# Nanobody mutations against a PIN domain-containing protein

The target is a PIN domain-containing protein from Chloroflexota.

Target sequence: MNDRPPIFVDTGPWIGLMDPRDQWRNDAEREMATLNQQGRILVTTNWVLAEAYTGLVDRISRAAIARLRAMVYESSLIKVVRIDEFIEIAAWRKFLRYDDKDVSMTDCTSFAVMEQFGLNMAFTFDEHFRQVGFLALPQIDQE

Starting nanobody, numbered sequentially along the chain: EVQLVESGGGVVQPGGSLRLSCVASRIDFSKSQFAWYRQTPGNQRDWLATIQPGGQTSYADSVKGRFTVSRDNAKNTVYLQMNSLRPEDTALYYCRDLFDGYWGQGTLVTVSS

Structure prediction before any mutation:
Amino acid sequence: MNDRPPIFVDTGPWIGLMDPRDQWRNDAEREMATLNQQGRILVTTNWVLAEAYTGLVDRISRAAIARLRAMVYESSLIKVVRIDEFIEIAAWRKFLRYDDKDVSMTDCTSFAVMEQFGLNMAFTFDEHFRQVGFLALPQIDQE
Amino acid sequence: EVQLVESGGGVVQPGGSLRLSCVASRIDFSKSQFAWYRQTPGNQRDWLATIQPGGQTSYADSVKGRFTVSRDNAKNTVYLQMNSLRPEDTALYYCRDLFDGYWGQGTLVTVSS
């Protein structure tokens, strides 16, 4: 039964899942396995994916990046939100407002998607998600 | 293909209330996320409220405490209860299926003193 709100997936987890040498590899694999076992719906964006492909370009083969894209778009449990004009403008306002933080425009589109889609939880290794008020996985208090 | 039909708009005085409805034609309504937006002339559509399949809701700050989104899965309908209406709430109100991106045609709300 998949009644729980979707989980937003940020760039870091995609990179960690694909690059065996990424510092977050083990955490990304463990958390993704947990989310898959729970049957959670995952949400990401075309801008996050573009950022991940770019970050992977000198780490893994283009064929491996293509397999990431295929896996994401072929999964019935992963939804890719296309950043449209309405989301982009909302993100731009956030980008200007967060001038005291080191947030990227891509992060701001993710924040706008999460806000408008009613998502409160992100799978991310970026502290900015917590700083702007979202919950994040993996949980940082697991010691 | 998802079709969304909004209704319930009209003219109301400041401080009044309206309830908007959005009837969706979609096989899997009970697993879909819906949101309400509004648009004033010369401006872009602004997000107002979202409701998840399980009933969890979220609201833009401009309407929190005054507007309530709800759903009736048996009727494939999403509602927006609008209370304490103000002239600045005058707009065309849209319902949206968030993941497929379909919009309704909108229903007009006019709040006039």
């Amino acid at each position: 039964m998949n009644d729980r709100p979707p989980i937003f997936v940020d760039t870091g987890p995609w990179i960690g899942l694909m690059d065996p040498r990424d510092q977050w590899r083990n955490d990304a694999e463990r958390e993704m396995a947990t989310l898959n076992q729970q049957g959670r719906i995952l949400v990401t964006t075309n801008w996050v994916l573009a950022e991940a492909y770019t970050g992977l370009v000198d780490r893994i083969s283009r064929a491996a990046i293509a397999r990431l894209r295929a896996m994401v778009y072929e999964s019935s449990l992963i939804k890719v939100v296309r950043i449209d004009e309405f989301i982009e403008i909302a993100a731009w306002r956030k980008f200007l407002r967060y001038d005291d933080k080191d947030v990227s425009m891509t992060d701001c589109t993710s924040f706008a998607v999460m806000e408008q889609f009613g998502l409160n939880m992100a799978f991310t290794f970026d502290e900015h998600f917590r700083q702007v008020g979202f919950l994040a996985l993996p949980q940082i208090d697991q010691e | 293909e998802v079709q969304l039909v909004e209704s319930g708009g009209g003219v109301v005085q400041p401080g009044g209330s309206l309830r908007l409805s959005c009837v969706a034609s979609r096989i899997d309504f009970s697993k879909s996320q819906f949101a309400w937006y509004r648009q004033t002339p010369g401006n872009q559509r602004d997000w107002l409220a979202t409701i998840q399949p399980g009933g969890q809701t979220s609201y833009a700050d401009s309407v929190k405490g005054r507007f309530t989104v709800s759903r009736d899965n048996a009727k494939n309908t999403v509602y927006l209860q609008m209370n304490s209406l103000r002239p600045e709430d005058t707009a065309l109100y849209y319902c949206r299926d968030l993941f497929d991106g379909y919009w309704g045609q909108g229903t007009l709300v006019t709040v006039s003193s």

All structures and outcomes here are computed predictions, not measurements.

## 1. T50→F

Predicted binding is weaker with T50→F than with the starting design, which serves as the template. In the template, CDR2 residue T50 hydrogen-bonds to the backbone of target Q116 and rests against target F117. Phenylalanine has no hydroxyl for that bond and is probably too bulky for the space. The mutant cannot be placed reliably on the target, so its own contacts are unknown.

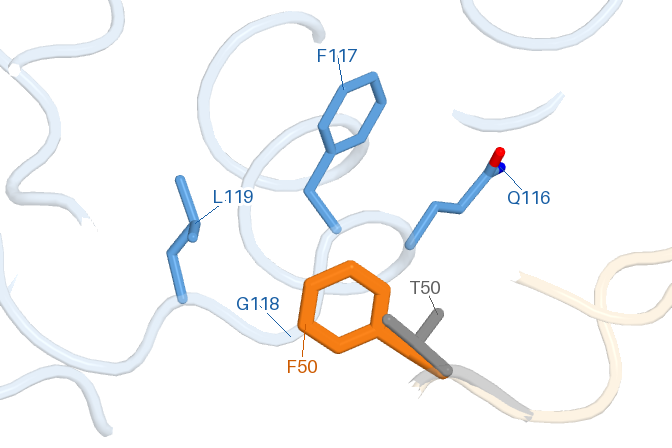
T50→F is overlaid on the template's pose near target Q116 and F117, with the old side chain in gray, the new one in orange and target residues in blue. The close-ups each come from a single predicted structure, whose polar contacts are dashed; some don't hold up in repeat predictions, and the text doesn't count them.

## 2. R96→F

The CDR3 mutation R96→F is computed to be unfavorable. The binder's R96 forms a salt bridge with D84, in a target loop, and a neutral aromatic ring cannot replace that charge pair. Its loss is a likely cause, although the mutant's position on the target is uncertain.

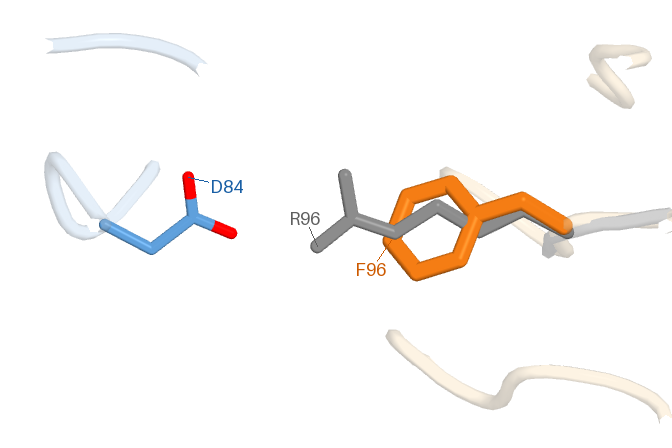
R96→F is overlaid on the template's pose beside target D84.

## 3. R96→D

The R96→D mutant is predicted to bind worse than the template. Aspartate removes the positive partner of target D84 and substitutes a short, negatively charged side chain that would be expected to repel it. No dependable binding geometry emerges, and R96 stays.

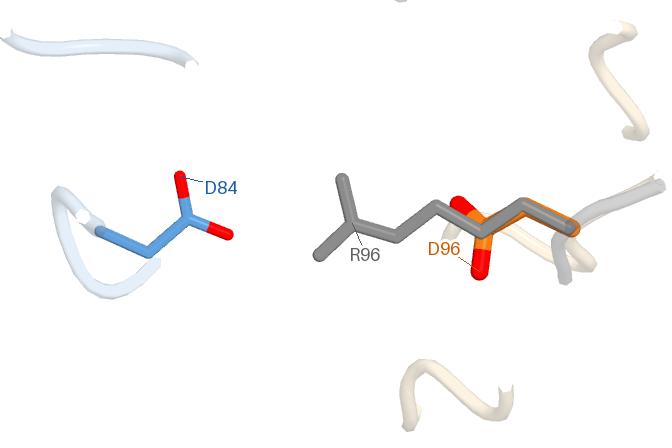
R96→D is superimposed on the template's pose next to target D84.

## 4. P53→S

With P53→S in CDR2, predicted binding is improved. Neither proline nor serine makes a persistent contact with the target, so the contacts do not explain the gain. Serine allows more backbone freedom and might let neighboring CDR2 residues settle more comfortably, but this is conjecture. The mutant becomes the template.

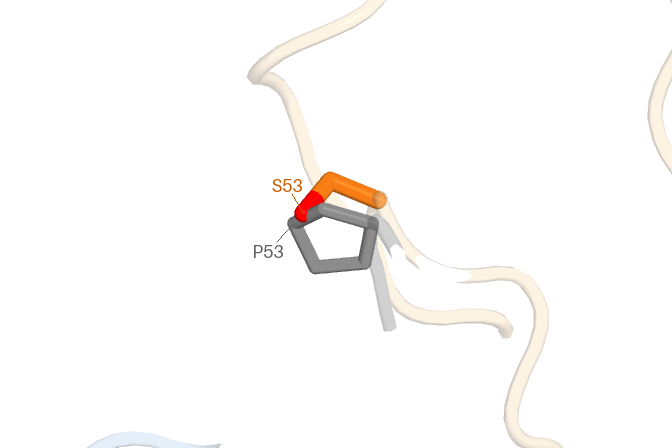
P53→S is shown with no target residue close enough to be drawn.

## 5. K31→D

K31→D leaves predicted binding essentially unchanged. This CDR1 position has no consistent target contact with either lysine or aspartate. Tolerance of a full charge reversal suggests that its charge matters little to the interface. The template keeps K31.

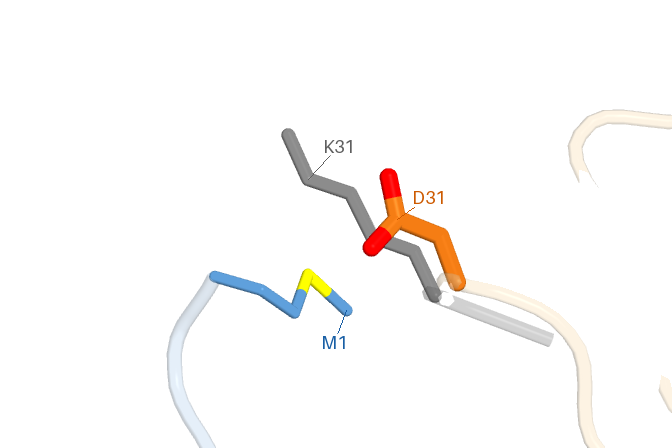
K31→D is shown together with target M1.

## 6. R96→E

Predicted binding is much weaker after R96→E. Glutamate reaches farther than aspartate but carries the same negative charge, so it cannot restore the salt bridge to target D84 and may bring like charges together. The model finds no convincing arrangement for this complex, which leaves the repulsion an inference.

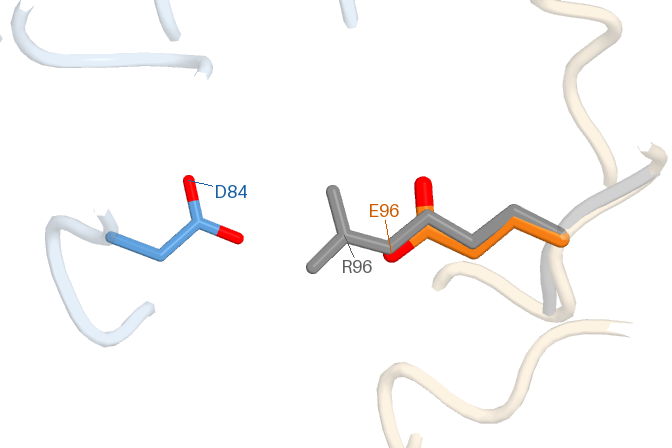
R96→E is laid onto the template's pose alongside target D84.

## 7. S30→R

The CDR1 mutation S30→R is computed to be about neutral. The original serine has no lasting contact with the target, and arginine gains none despite its length and positive charge. The position appears to lie outside the binding surface, and the mutation is not carried forward.

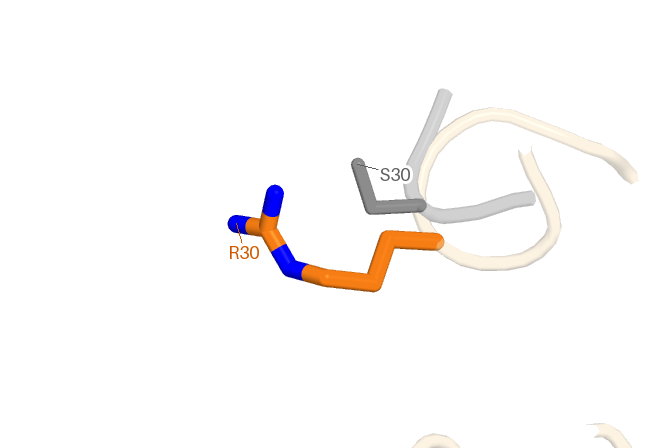
S30→R is shown without target residues, since none lies near enough.

## 8. L98→D

L98→D sharply reduces predicted binding. In the template, the CDR3 leucine lies against the ring of F117, on a target helix. Aspartate offers little nonpolar surface to that ring, and burying its charge there would probably cost favorable interactions with water. The mutant has no well-defined docking position, and L98 is retained.

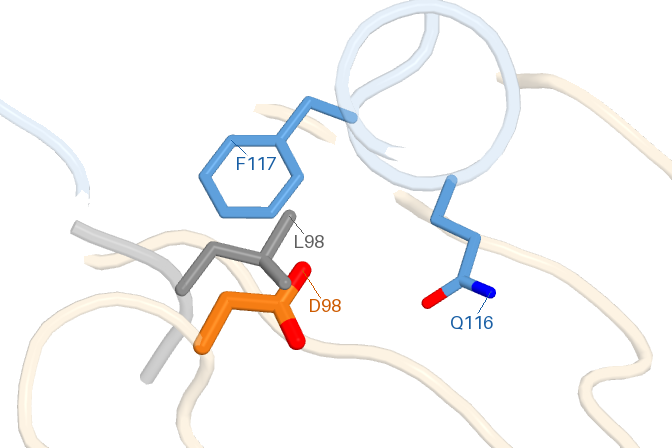
L98→D is shown near target Q116 and F117.

## 9. T50→Y

The T50→Y mutant is predicted to bind far worse than the template. Tyrosine has a hydroxyl, as threonine does, but carries it at the far end of a large ring. It seems unlikely to reproduce the short-range hydrogen bond to the target Q116 backbone or to fit beside target F117. As with phenylalanine, the placement of the mutant is unreliable.

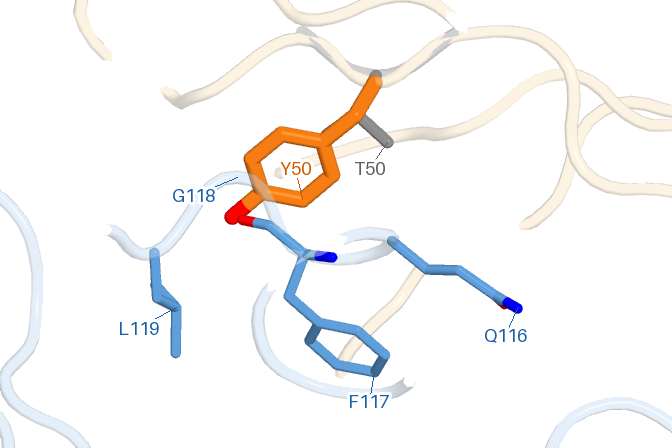
T50→Y is overlaid on the template's pose near target Q116, F117 and G118.

## 10. S58→T

Predicted binding stays about the same with S58→T in CDR2. Serine only grazes target E115 and G118, and threonine does likewise. The extra methyl group adds bulk close to the binder's backbone without adding reach, which may be why little changes. The template keeps S58.

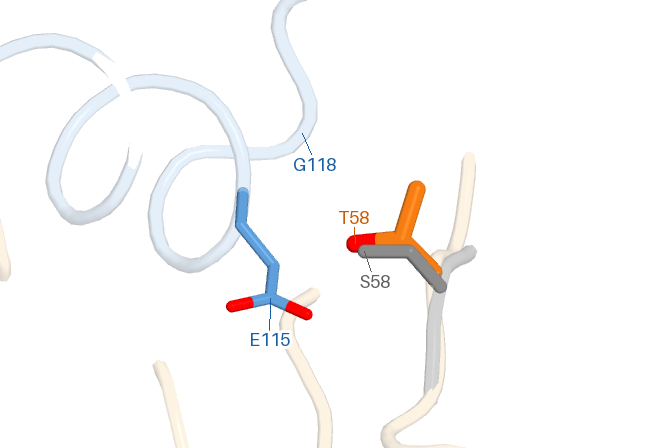
S58→T is shown with target E115 and G118.

## 11. R96→H

R96→H is computed to be strongly unfavorable. Histidine is shorter than arginine and mostly uncharged at neutral pH, making it a poor salt-bridge partner for target D84. The bound geometry is again unresolved. Aromatic, acidic and weakly basic replacements all lower predicted binding, consistent with a need for a long, positively charged side chain here.

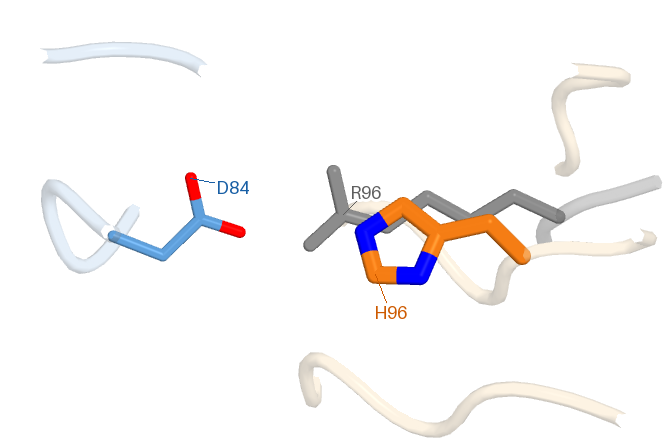
R96→H is shown beside target D84.

## 12. F99→I

With F99→I in CDR3, predicted binding is greatly reduced. The template's phenylalanine contacts target V43, K79, V81 and F117, spanning strand and helix residues. Isoleucine is also hydrophobic, but it is smaller and branched, and probably cannot cover the same patch as a flat ring. The mutant does not settle into a trustworthy pose, and F99 stays.

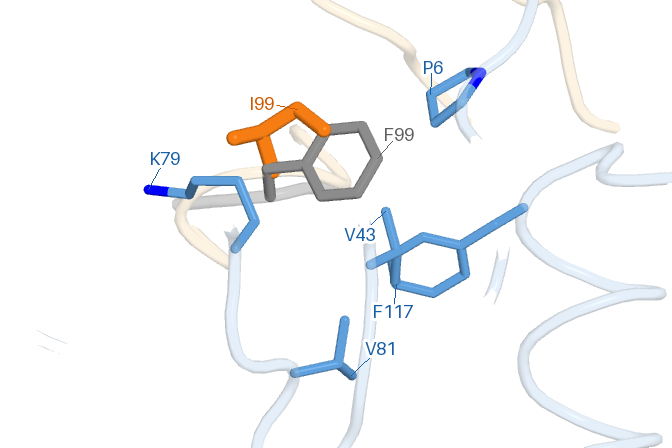
F99→I is shown among target P6, V43, K79, V81 and F117.

## 13. Q52→L

Q52→L makes no appreciable difference to predicted binding. In the current template, this CDR2 glutamine hydrogen-bonds to the backbone of target F117 and G118. Leucine gives up those bonds and instead leans against target P5. The new nonpolar contact may offset the lost polar ones, or neither may contribute much. Q52 is kept.

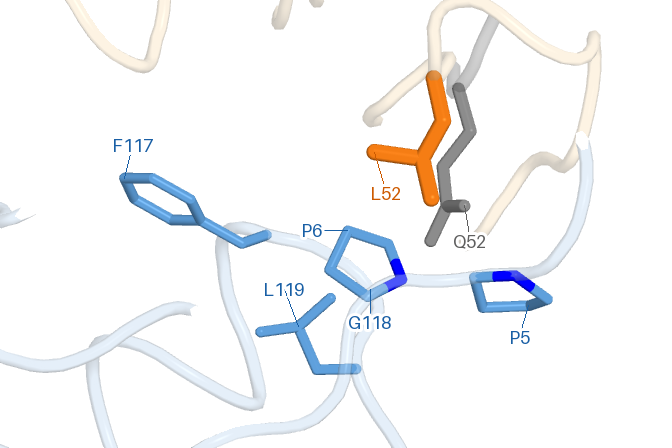
Q52→L is shown near target P5, F117 and G118.

## 14. S58→Y

Predicted binding is stronger with S58→Y. Where serine only brushes target E115 and G118, tyrosine lies against G118 and hydrogen-bonds to its backbone. Glycine has no side chain to shield the main chain, so this target loop plausibly suits a flat polar ring that can reach it. The binder's framework residue W47 loses its hydrogen bond to the target Q116 backbone, but the net change is computed to be favorable. The mutant becomes the template, carrying S53 and Y58.

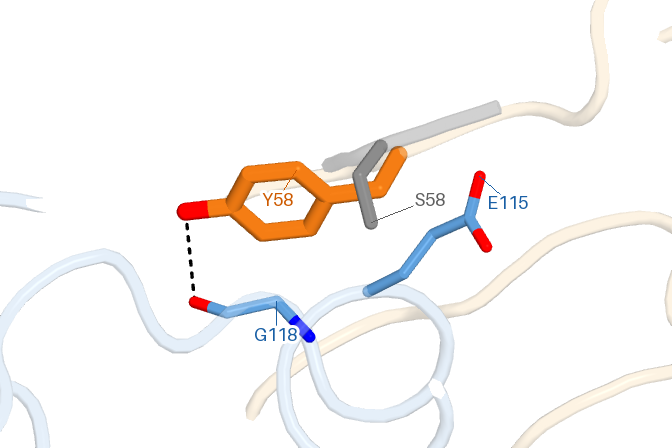
S58→Y is shown next to target E115 and G118.

## 15. Y58→H

The Y58→H mutant is predicted to bind about as well as the template. Histidine preserves both the close contact with target G118 and the hydrogen bond to its backbone, and the binder's W47 regains its bond to the target Q116 backbone. The similar outcomes suggest that a hydrogen-bonding ring matters more here than tyrosine itself. With no clear gain, Y58 remains.

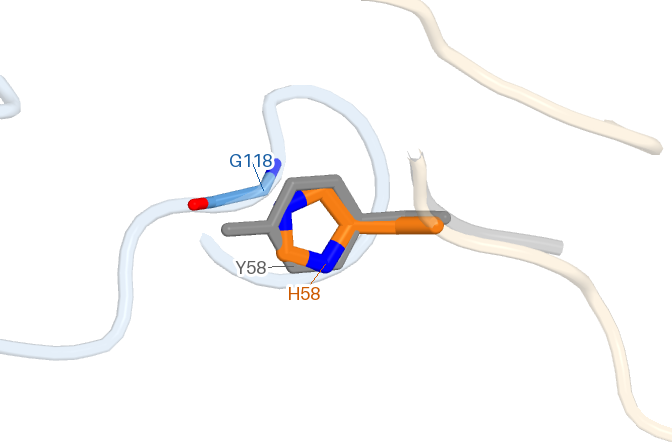
Y58→H is shown beside target G118.

## 16. T50→Q

T50→Q makes predicted binding much weaker. Glutamine can form hydrogen bonds, but it is longer and more flexible than the threonine that bonds to the target Q116 backbone and touches target F117. No credible pose is obtained for the mutant. All three replacements at this position are larger than threonine, which points to a tight space where polarity alone is insufficient.

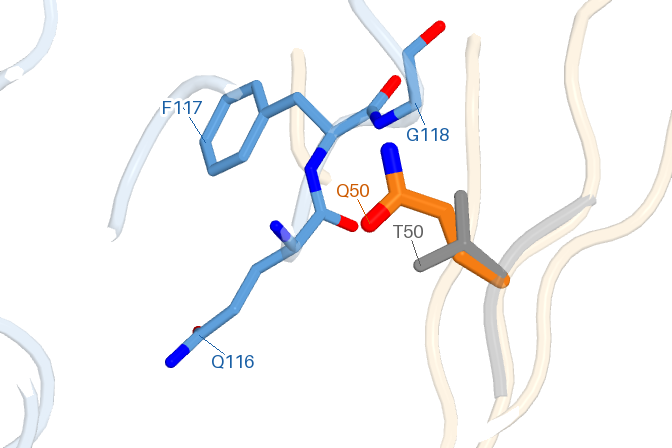
T50→Q is superimposed on the template's pose near target Q116, F117 and G118.

## 17. Q33→F

With Q33→F in CDR1, predicted binding is much stronger. Glutamine has no stable target contact, whereas phenylalanine fits against target P6 and F117. Proline and phenylalanine rings both make good partners for an aromatic side chain, so the gain probably comes from covering nonpolar surface that the template leaves unused. The binder's F99 loses its contact with target V81 but keeps the others. The mutation is carried forward.

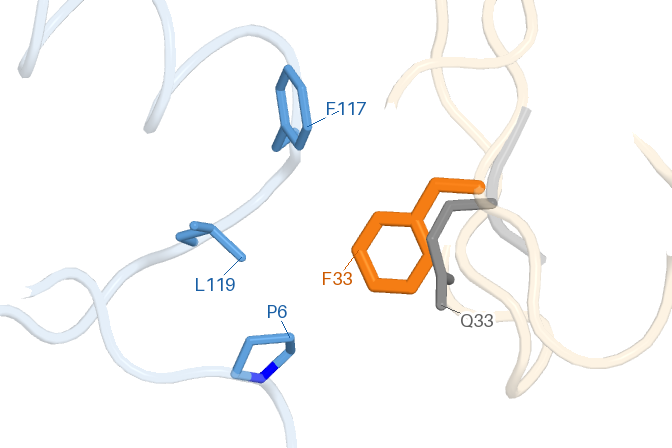
Q33→F is shown with target P6, F117 and L119.

## Final design and what the target favors

The best design combines Q33→F/P53→S/S58→Y. It is predicted to bind far better than the starting nanobody, and its interface is modelled with confidence.

Final sequence: EVQLVESGGGVVQPGGSLRLSCVASRIDFSKSFFAWYRQTPGNQRDWLATIQSGGQTYYADSVKGRFTVSRDNAKNTVYLQMNSLRPEDTALYYCRDLFDGYWGQGTLVTVSS

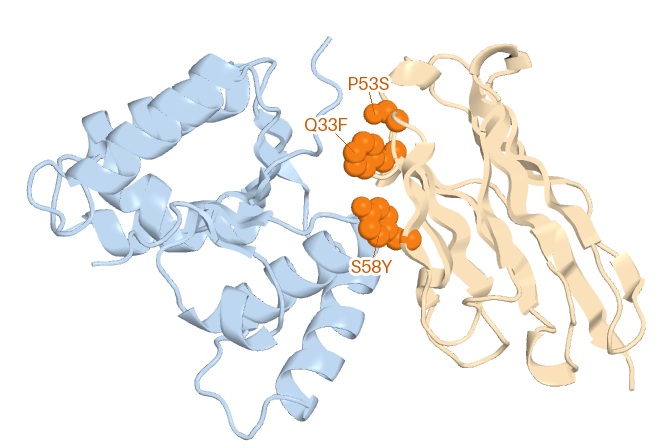
The whole final complex is shown with the target in pale blue, the binder in pale orange and the side chains that differ from the start as orange spheres.

The predictions favor a hydrophobic cluster around target F117. Binder F33, L98 and F99 all contact this ring, with F33 extending to target P6 and F99 to target V43 and K79. Aromatic side chains suit binder positions 33 and 99, and a nonpolar one suits 98.

Polar contacts flank this cluster. The predictions favor a small hydroxyl-bearing threonine at binder position 50 for the target Q116 backbone, a hydrogen-bonding ring such as tyrosine or histidine at 58 for target G118, and arginine at 96 for target D84. Position 52 accepts glutamine or leucine, and serine is preferred to proline at 53 for reasons the contacts do not reveal. The charge changes at 30 and 31 have little effect, although K31 touches target M1 in the final model.

Binder framework residues complete the modelled interface. Y37 hydrogen-bonds to target Q116, W47 rests on target E115 and Q116, and D46 forms a salt bridge with target R93. R45 and W103 contact target F86, and Q44 contacts target I89. None of these is mutated, so their individual contributions are untested.

The changes to avoid, according to the predictions, are a larger side chain at binder position 50, loss or reversal of the positive charge at 96, an acidic residue at 98, and a smaller aliphatic side chain in place of the ring at 99.